The target was a carrier domain-containing protein from Actinomycetes, possibly a single domain of a larger chain. Its binding site was mostly helical, with exposed hydrophobic side chains bordered by acidic ones.

Target sequence: MTDDELGRRVRAMVGEMSPLGPREALPEHRMTEDLGFDSLATVELTTALEEEFGLEPIDEESAMDVLTVADLVELVRSSGAVTH

The starting design was an 88-residue minibinder: SDRKKEIREIFKEEYKEDDKEFQKEAKKLRKEAGDDPKELKKFKRKVKRIQKAYITEFAEKLGKRYGFSKEEVDDLLEDLFEQIDAFQ

Folding the sequences together gives this model.
């Protein structure tokens, strides 16, 4: 999976799962302030990301340190996103 | 006003470690619910109750530590409960 494709898929999931309703998630958008993610929505999102990309469990400390969508994409990439 | 905003910012910063513990418990419950719509509905009700318990216990401890009045703690909890109850 290419880096561009990984980023697109992660951003699509983030935008779809925004507590504010489906919307476009841009790399510079902040997860909490711009997209409305709180603690529970973050649990749902990280669970979905782990299942979609076959990741090692994303620990809550790492997830809480993510500020922007771009940061989240990097976390997913570094968490061992697997093929297909 | 400014006092309420200050209290929310103190709570947000101080609650980070307990929030991690809550998220770990919530993650476990979310995985146990799986894809069954009835179990997901039960999960959402249960996890909202658990989160309210976490924040209530912590807000009371923080109030003792920082000297918040009971009214100030109750106002904080009311705001937080509204956010939790909005979770769909």
């Amino acid at each position: 999976m290419t880096d561009d494709e990984l980023g697109r898929r992660v951003r699509a999931m983030v935008g779809e799962m925004s507590p504010l309703g489906p919307r476009e998630a841009l790399p510079e958008h902040r997860m909490t302030e711009d997209l409305g993610f709180d603690s529970l929505a973050t649990v749902e999102l990280t669970t979905a990301l782990e299942e979609e990309f076959g990741l090692e469990p994303i620990d809550e400390e790492s997830a809480m340190d993510v500020l922007t969508v771009a940061d989240l994409v990097e976390l997913v990439r570094s968490s061992g996103a697997v093929t297909h | 006003s400014d006092r309420k905003k200050e209290i929310r910012e103190i709570f947000k910063e101080e609650y980070k470690e307990d929030d991690k513990e809550f998220q770990k418990e919530a993650k476990k419950l979310r995985k146990e619910a799986g894809d069954d719509p009835k179990e997901l509905k039960k999960f959402k009700r249960k996890v909202k109750r658990i989160q309210k318990a976490y924040i209530t216990e912590f807000a009371e401890k923080l109030g003792k530590r920082y000297g918040f009045s009971k009214e100030e703690v109750d106002d904080l909890l009311e705001d937080l409960f509204e956010q939790i109850d909005a979770f769909q």

The binder's first helix lay across target residues S39, V43 and M64 and reached several glutamates, while its second helix met target L40. Each step mutated the best binder so far, called the incumbent, and was compared with it. All structures and effects on binding came from computation, and none was measured.

## Step 1: V47->L

The mutation V47->L sent computed binding sharply down. The valine, in the binder's second helix, had rested against target L40, whereas the variant had no reliable predicted placement. Leucine kept the hydrophobic character, so its extra bulk or different branching was the likely problem.

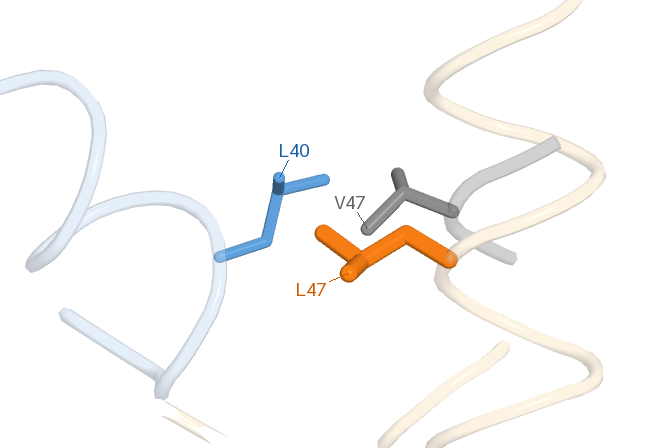
V47->L beside target L40, with the old side chain in gray, the new one in orange and target residues in blue. Only one of the repeated predictions is pictured each time, with dashes for its possible hydrogen bonds; a bond that most other predictions lack is treated as absent in the text.

## Step 2: D19->H

With D19->H, computed binding fell steeply. The aspartate in the first helix had hydrogen-bonded to target S39 and touched target M64. No dependable complex emerged with histidine, whose ring was probably a poor substitute for a compact carboxylate beside the serine.

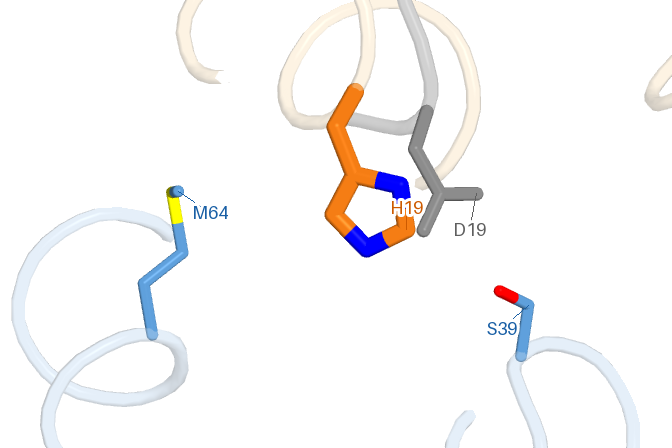
D19->H near target S39 and M64.

## Step 3: F22->L and R30->Q

Together, F22->L and R30->Q drove computed binding far down. On the first helix, F22 had contacted target S39 and L40, while R30 had met target V43 and T47 and formed a salt bridge with E44. The variant could not be placed confidently, and the loss of the ring could not be separated from that of the charge.

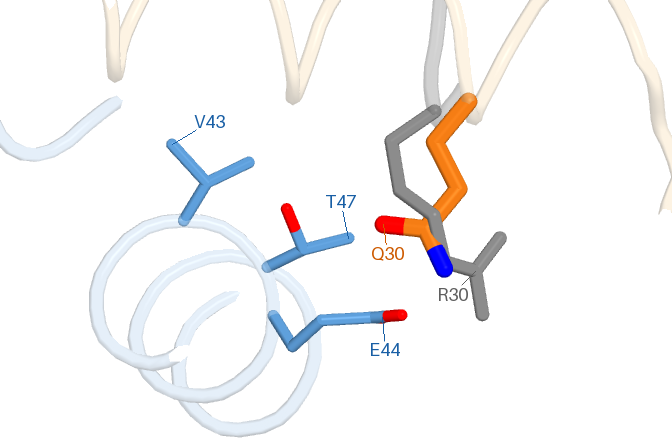
R30->Q with target V43, E44 and T47, the variant overlaid on the earlier pose.

## Step 4: V47->W

Computed binding dropped heavily after V47->W. A large indole replaced the valine beside target L40, and the binding arrangement became uncertain. Like the leucine result, this suggested limited room at the position.

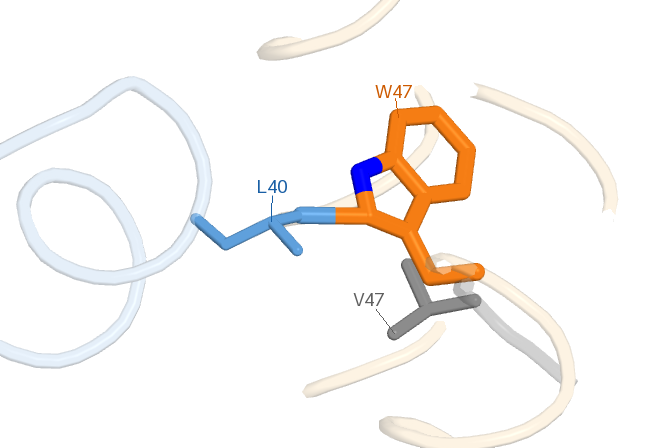
V47->W beside target L40.

## Step 5: K16->R

K16->R raised computed binding greatly, and the variant became the incumbent. The lysine in the first helix had only grazed target M64. Arginine packed against that methionine and formed a salt bridge with target D65, probably because its longer reach and broad guanidinium group could serve both neighbors.

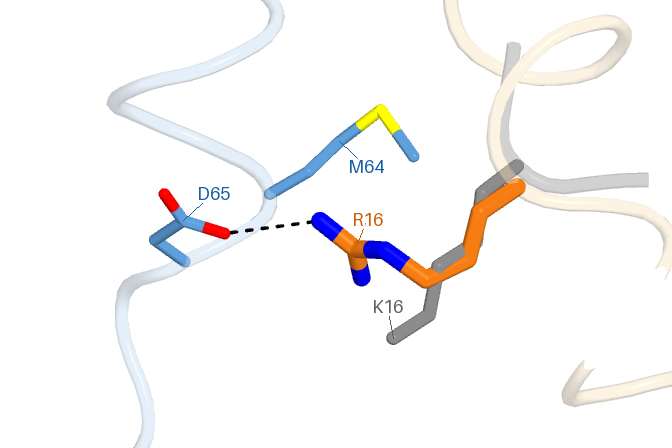
K16->R with target M64 and D65.

## Step 6: K27->D

After K27->D, computed binding went far down. In the starting design, this first-helix lysine had lain against target V43 and T47, hydrogen-bonded to T46 and paired with E50. Aspartate gave no trustworthy placement, plausibly because it was short and brought negative charge to an acidic surface.

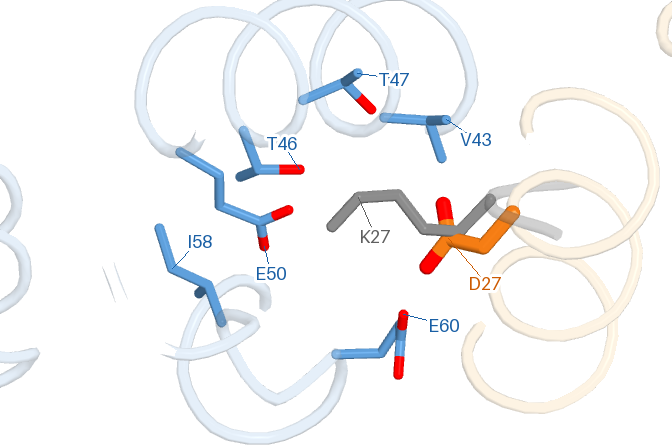
K27->D with target V43, T46, T47 and E50, the variant overlaid on the earlier pose.

## Step 7: D19->K

D19->K lowered computed binding severely. The aspartate's contacts with target S39 and M64 gave way to an unresolved interface. Although the target was acidic, the local hydrogen bond apparently mattered more here than added positive charge.

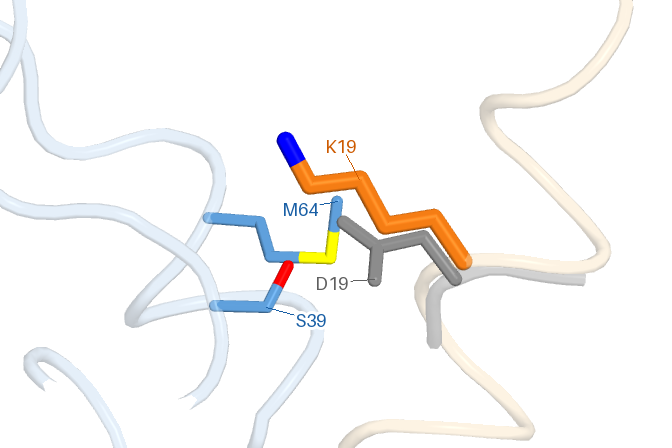
D19->K near target S39 and M64.

## Step 8: K20->E

Computed binding plunged with K20->E. The first-helix lysine had touched target E61 and M64, forming a salt bridge with the former. The variant lacked a reliable pose, consistent with repulsion between the new glutamate and target E61.

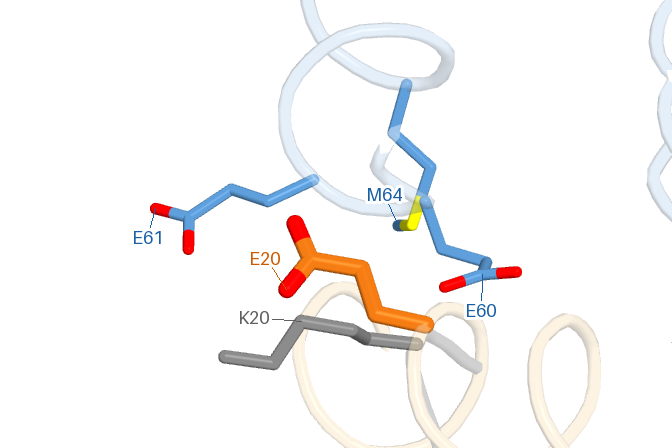
K20->E with target E60, E61 and M64, the variant overlaid on the earlier pose.

## Step 9: A26->M

A26->M brought a large fall in computed binding. The alanine in the first helix had sat against target V43, and no convincing complex was predicted with methionine. The longer side chain may have held the helix away from the target.

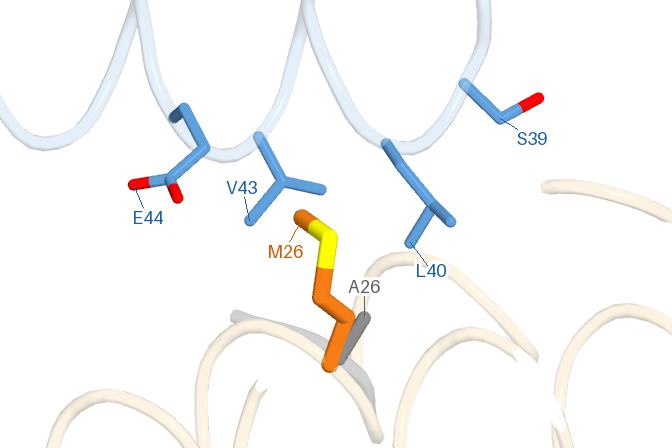
A26->M with target S39, L40, V43 and E44, the variant overlaid on the earlier pose.

## Step 10: K12->Y and K27->L

Combining K12->Y with K27->L took computed binding steeply down. Binder K12 had made no consistent target contact, whereas K27 had paired with target E50, which leucine could not do. That made position 27 the likelier cause, but the variant's placement was uncertain and neither mutation was tested alone.

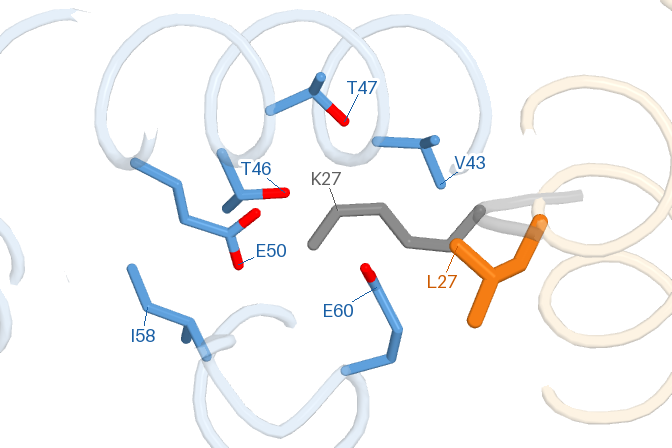
K27->L with target V43, T46, T47 and E50.

## Step 11: K20->I and F87->R

With K20->I and F87->R, computed binding went up, and both were carried forward. Isoleucine gave up the salt bridge to target E61 but still lay against E61 and M64. In the binder's terminal loop, phenylalanine had contacted target L40 and E44; arginine instead hydrogen-bonded to the backbone of target G36 and paired with D38.

Elsewhere, binder R16 gained a salt bridge to target E61 and binder F43 met target L40, while binder F22, Q23 and K27 lost packing against target L40, M64 and T47, respectively. Neither mutation could be credited alone.

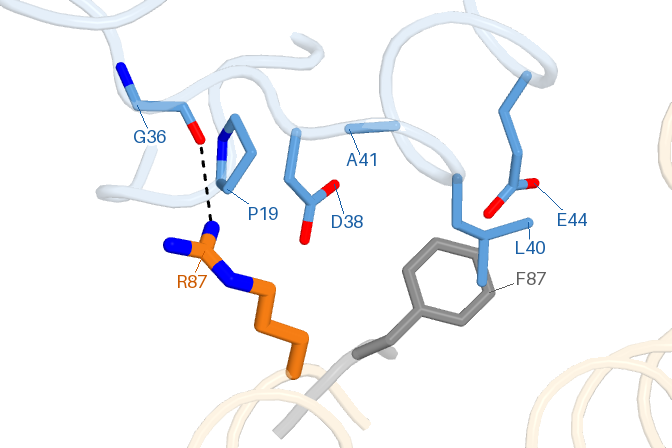
F87->R with target G36, D38, L40 and E44.

## Step 12: K27->H

K27->H cut computed binding sharply. Lysine had touched target V43, paired with E50 and hydrogen-bonded to the backbone of I58. Histidine met target M64 instead, with the binder in a different pose. A shorter, mostly neutral side chain apparently could not hold the original arrangement.

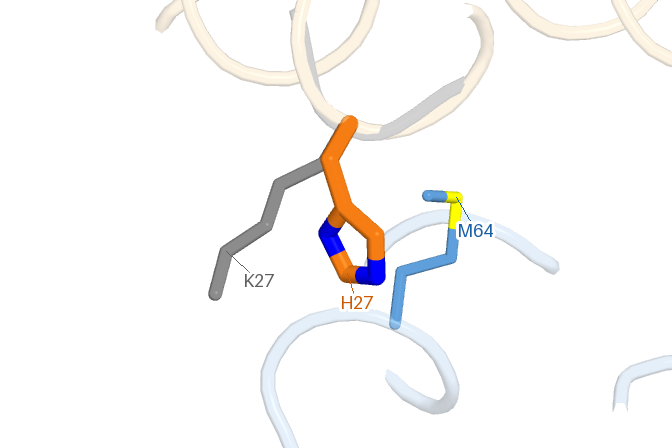
K27->H with target M64, the old binder overlaid on the new pose.

## Step 13: V47->A

Computed binding rose with V47->A, making this variant the incumbent. Alanine retained the contact with target L40. Binder F43 gained packing against target E44, although binder R30 lost its salt bridge to that residue. Given the leucine and tryptophan results, a smaller side chain probably let the second helix settle more comfortably.

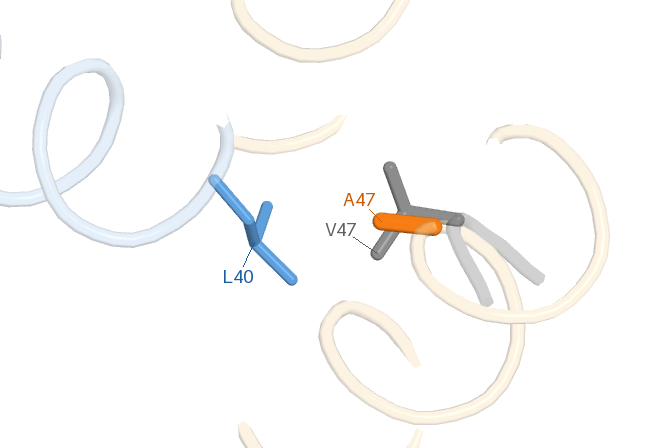
V47->A beside target L40.

## Step 14: K27->R

K27->R left computed binding about level, so the incumbent stayed. Arginine kept the salt bridge to target E50 and added one to E60, but lacked lysine's contacts with V43 and the I58 backbone. Binder F22 also regained target L40. A long, positive side chain seemed to be the shared requirement.

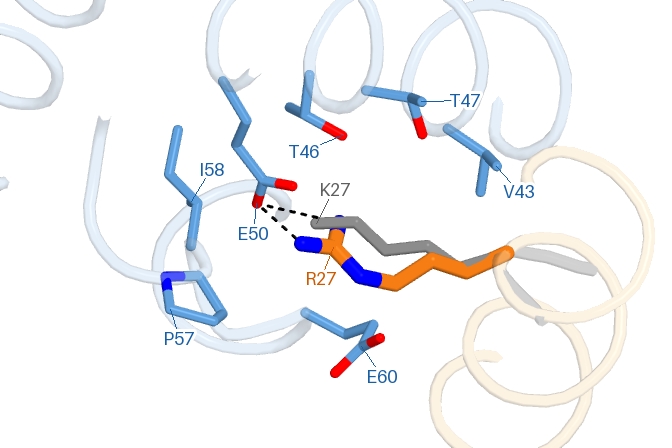
K27->R with target V43, E50, I58 and E60.

## Step 15: Q23->N

Q23->N pushed computed binding far down. The first-helix glutamine had touched target S39, V43, E60 and M64; asparagine, one methylene shorter, no longer reached S39. Binder K27 also traded its hydrogen bond to target I58 for contacts with T46, T47 and E60. Lost reach may have mattered, though the contacts did not fully explain so large a fall.

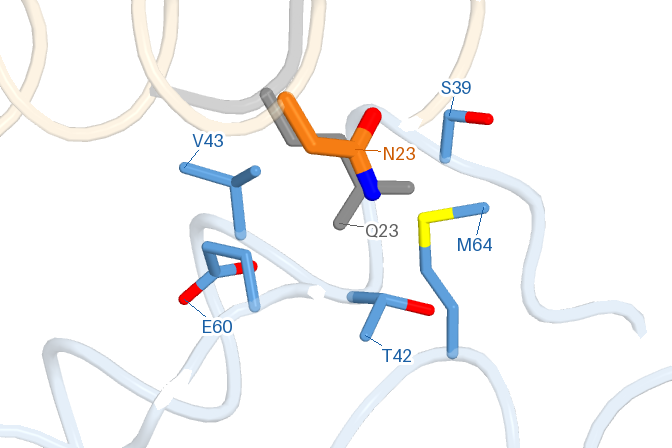
Q23->N with target S39, V43, E60 and M64.

## Step 16: R87->M

Computed binding was essentially unchanged by R87->M, which was not kept. Methionine exchanged arginine's interactions with target G36 and D38 for packing against target P19. The polar contacts of this loop position therefore appeared replaceable.

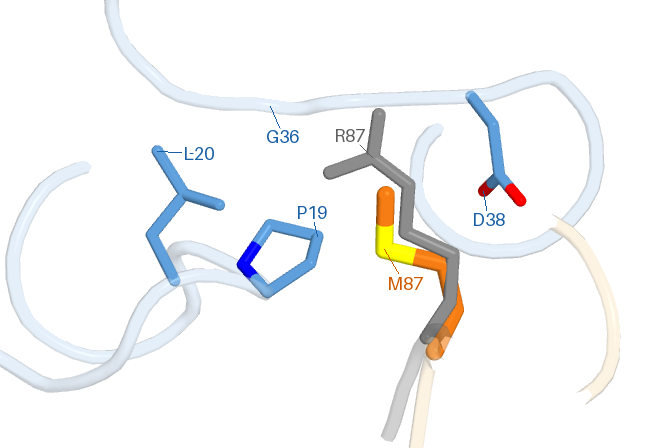
R87->M with target P19, L20, G36 and D38.

## Step 17: Q23->R and R87->F

Under Q23->R and R87->F, computed binding held roughly steady, and the incumbent remained. Binder R23 preserved glutamine's contacts and added a hydrogen bond to target S39. Phenylalanine lay against target P19 and L20 in place of G36 and D38. Binder K27 gained interactions with target T46 and E60, while binder K24 lost E60. The mutations could each have been neutral or could have offset one another.

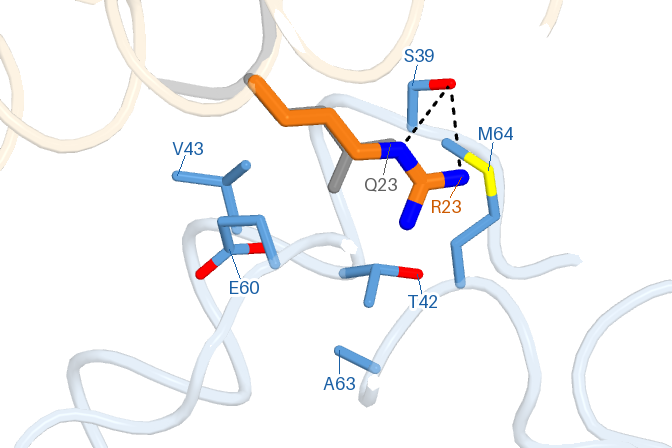
Q23->R with target S39, V43, E60 and M64.

## The resulting design

The best design came from step 13 and carried K16->R, K20->I, V47->A and F87->R. Its computed binding was far above that of the start.

Final sequence: SDRKKEIREIFKEEYREDDIEFQKEAKKLRKEAGDDPKELKKFKRKAKRIQKAYITEFAEKLGKRYGFSKEEVDDLLEDLFEQIDARQ

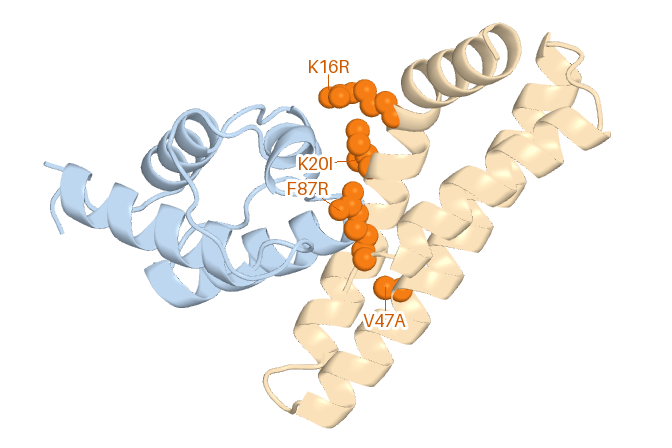
The whole final complex, with the target in pale blue, the binder in pale orange and side chains that differ from the start as orange spheres.

The predictions favored a first helix that offered long, positive side chains to the target's acidic residues: arginine at binder position 16, facing target E61 and D65, and lysine or arginine at 27, facing target E50. Near target S39, they favored aspartate at binder position 19 and a side chain with at least glutamine's reach at 23. Alanine was preferred at binder positions 26 and 47, against target V43 and L40. Isoleucine at 20 and the retention of binder F22 and R30 were supported only by paired mutations, while position 87 accepted either charged or hydrophobic contacts.

The changes to avoid in the binder, by the same predictions, were added bulk at 26 or 47, negative charge at 20 or 27, shorter neutral residues at 27, shortening at 23, and histidine or lysine at 19.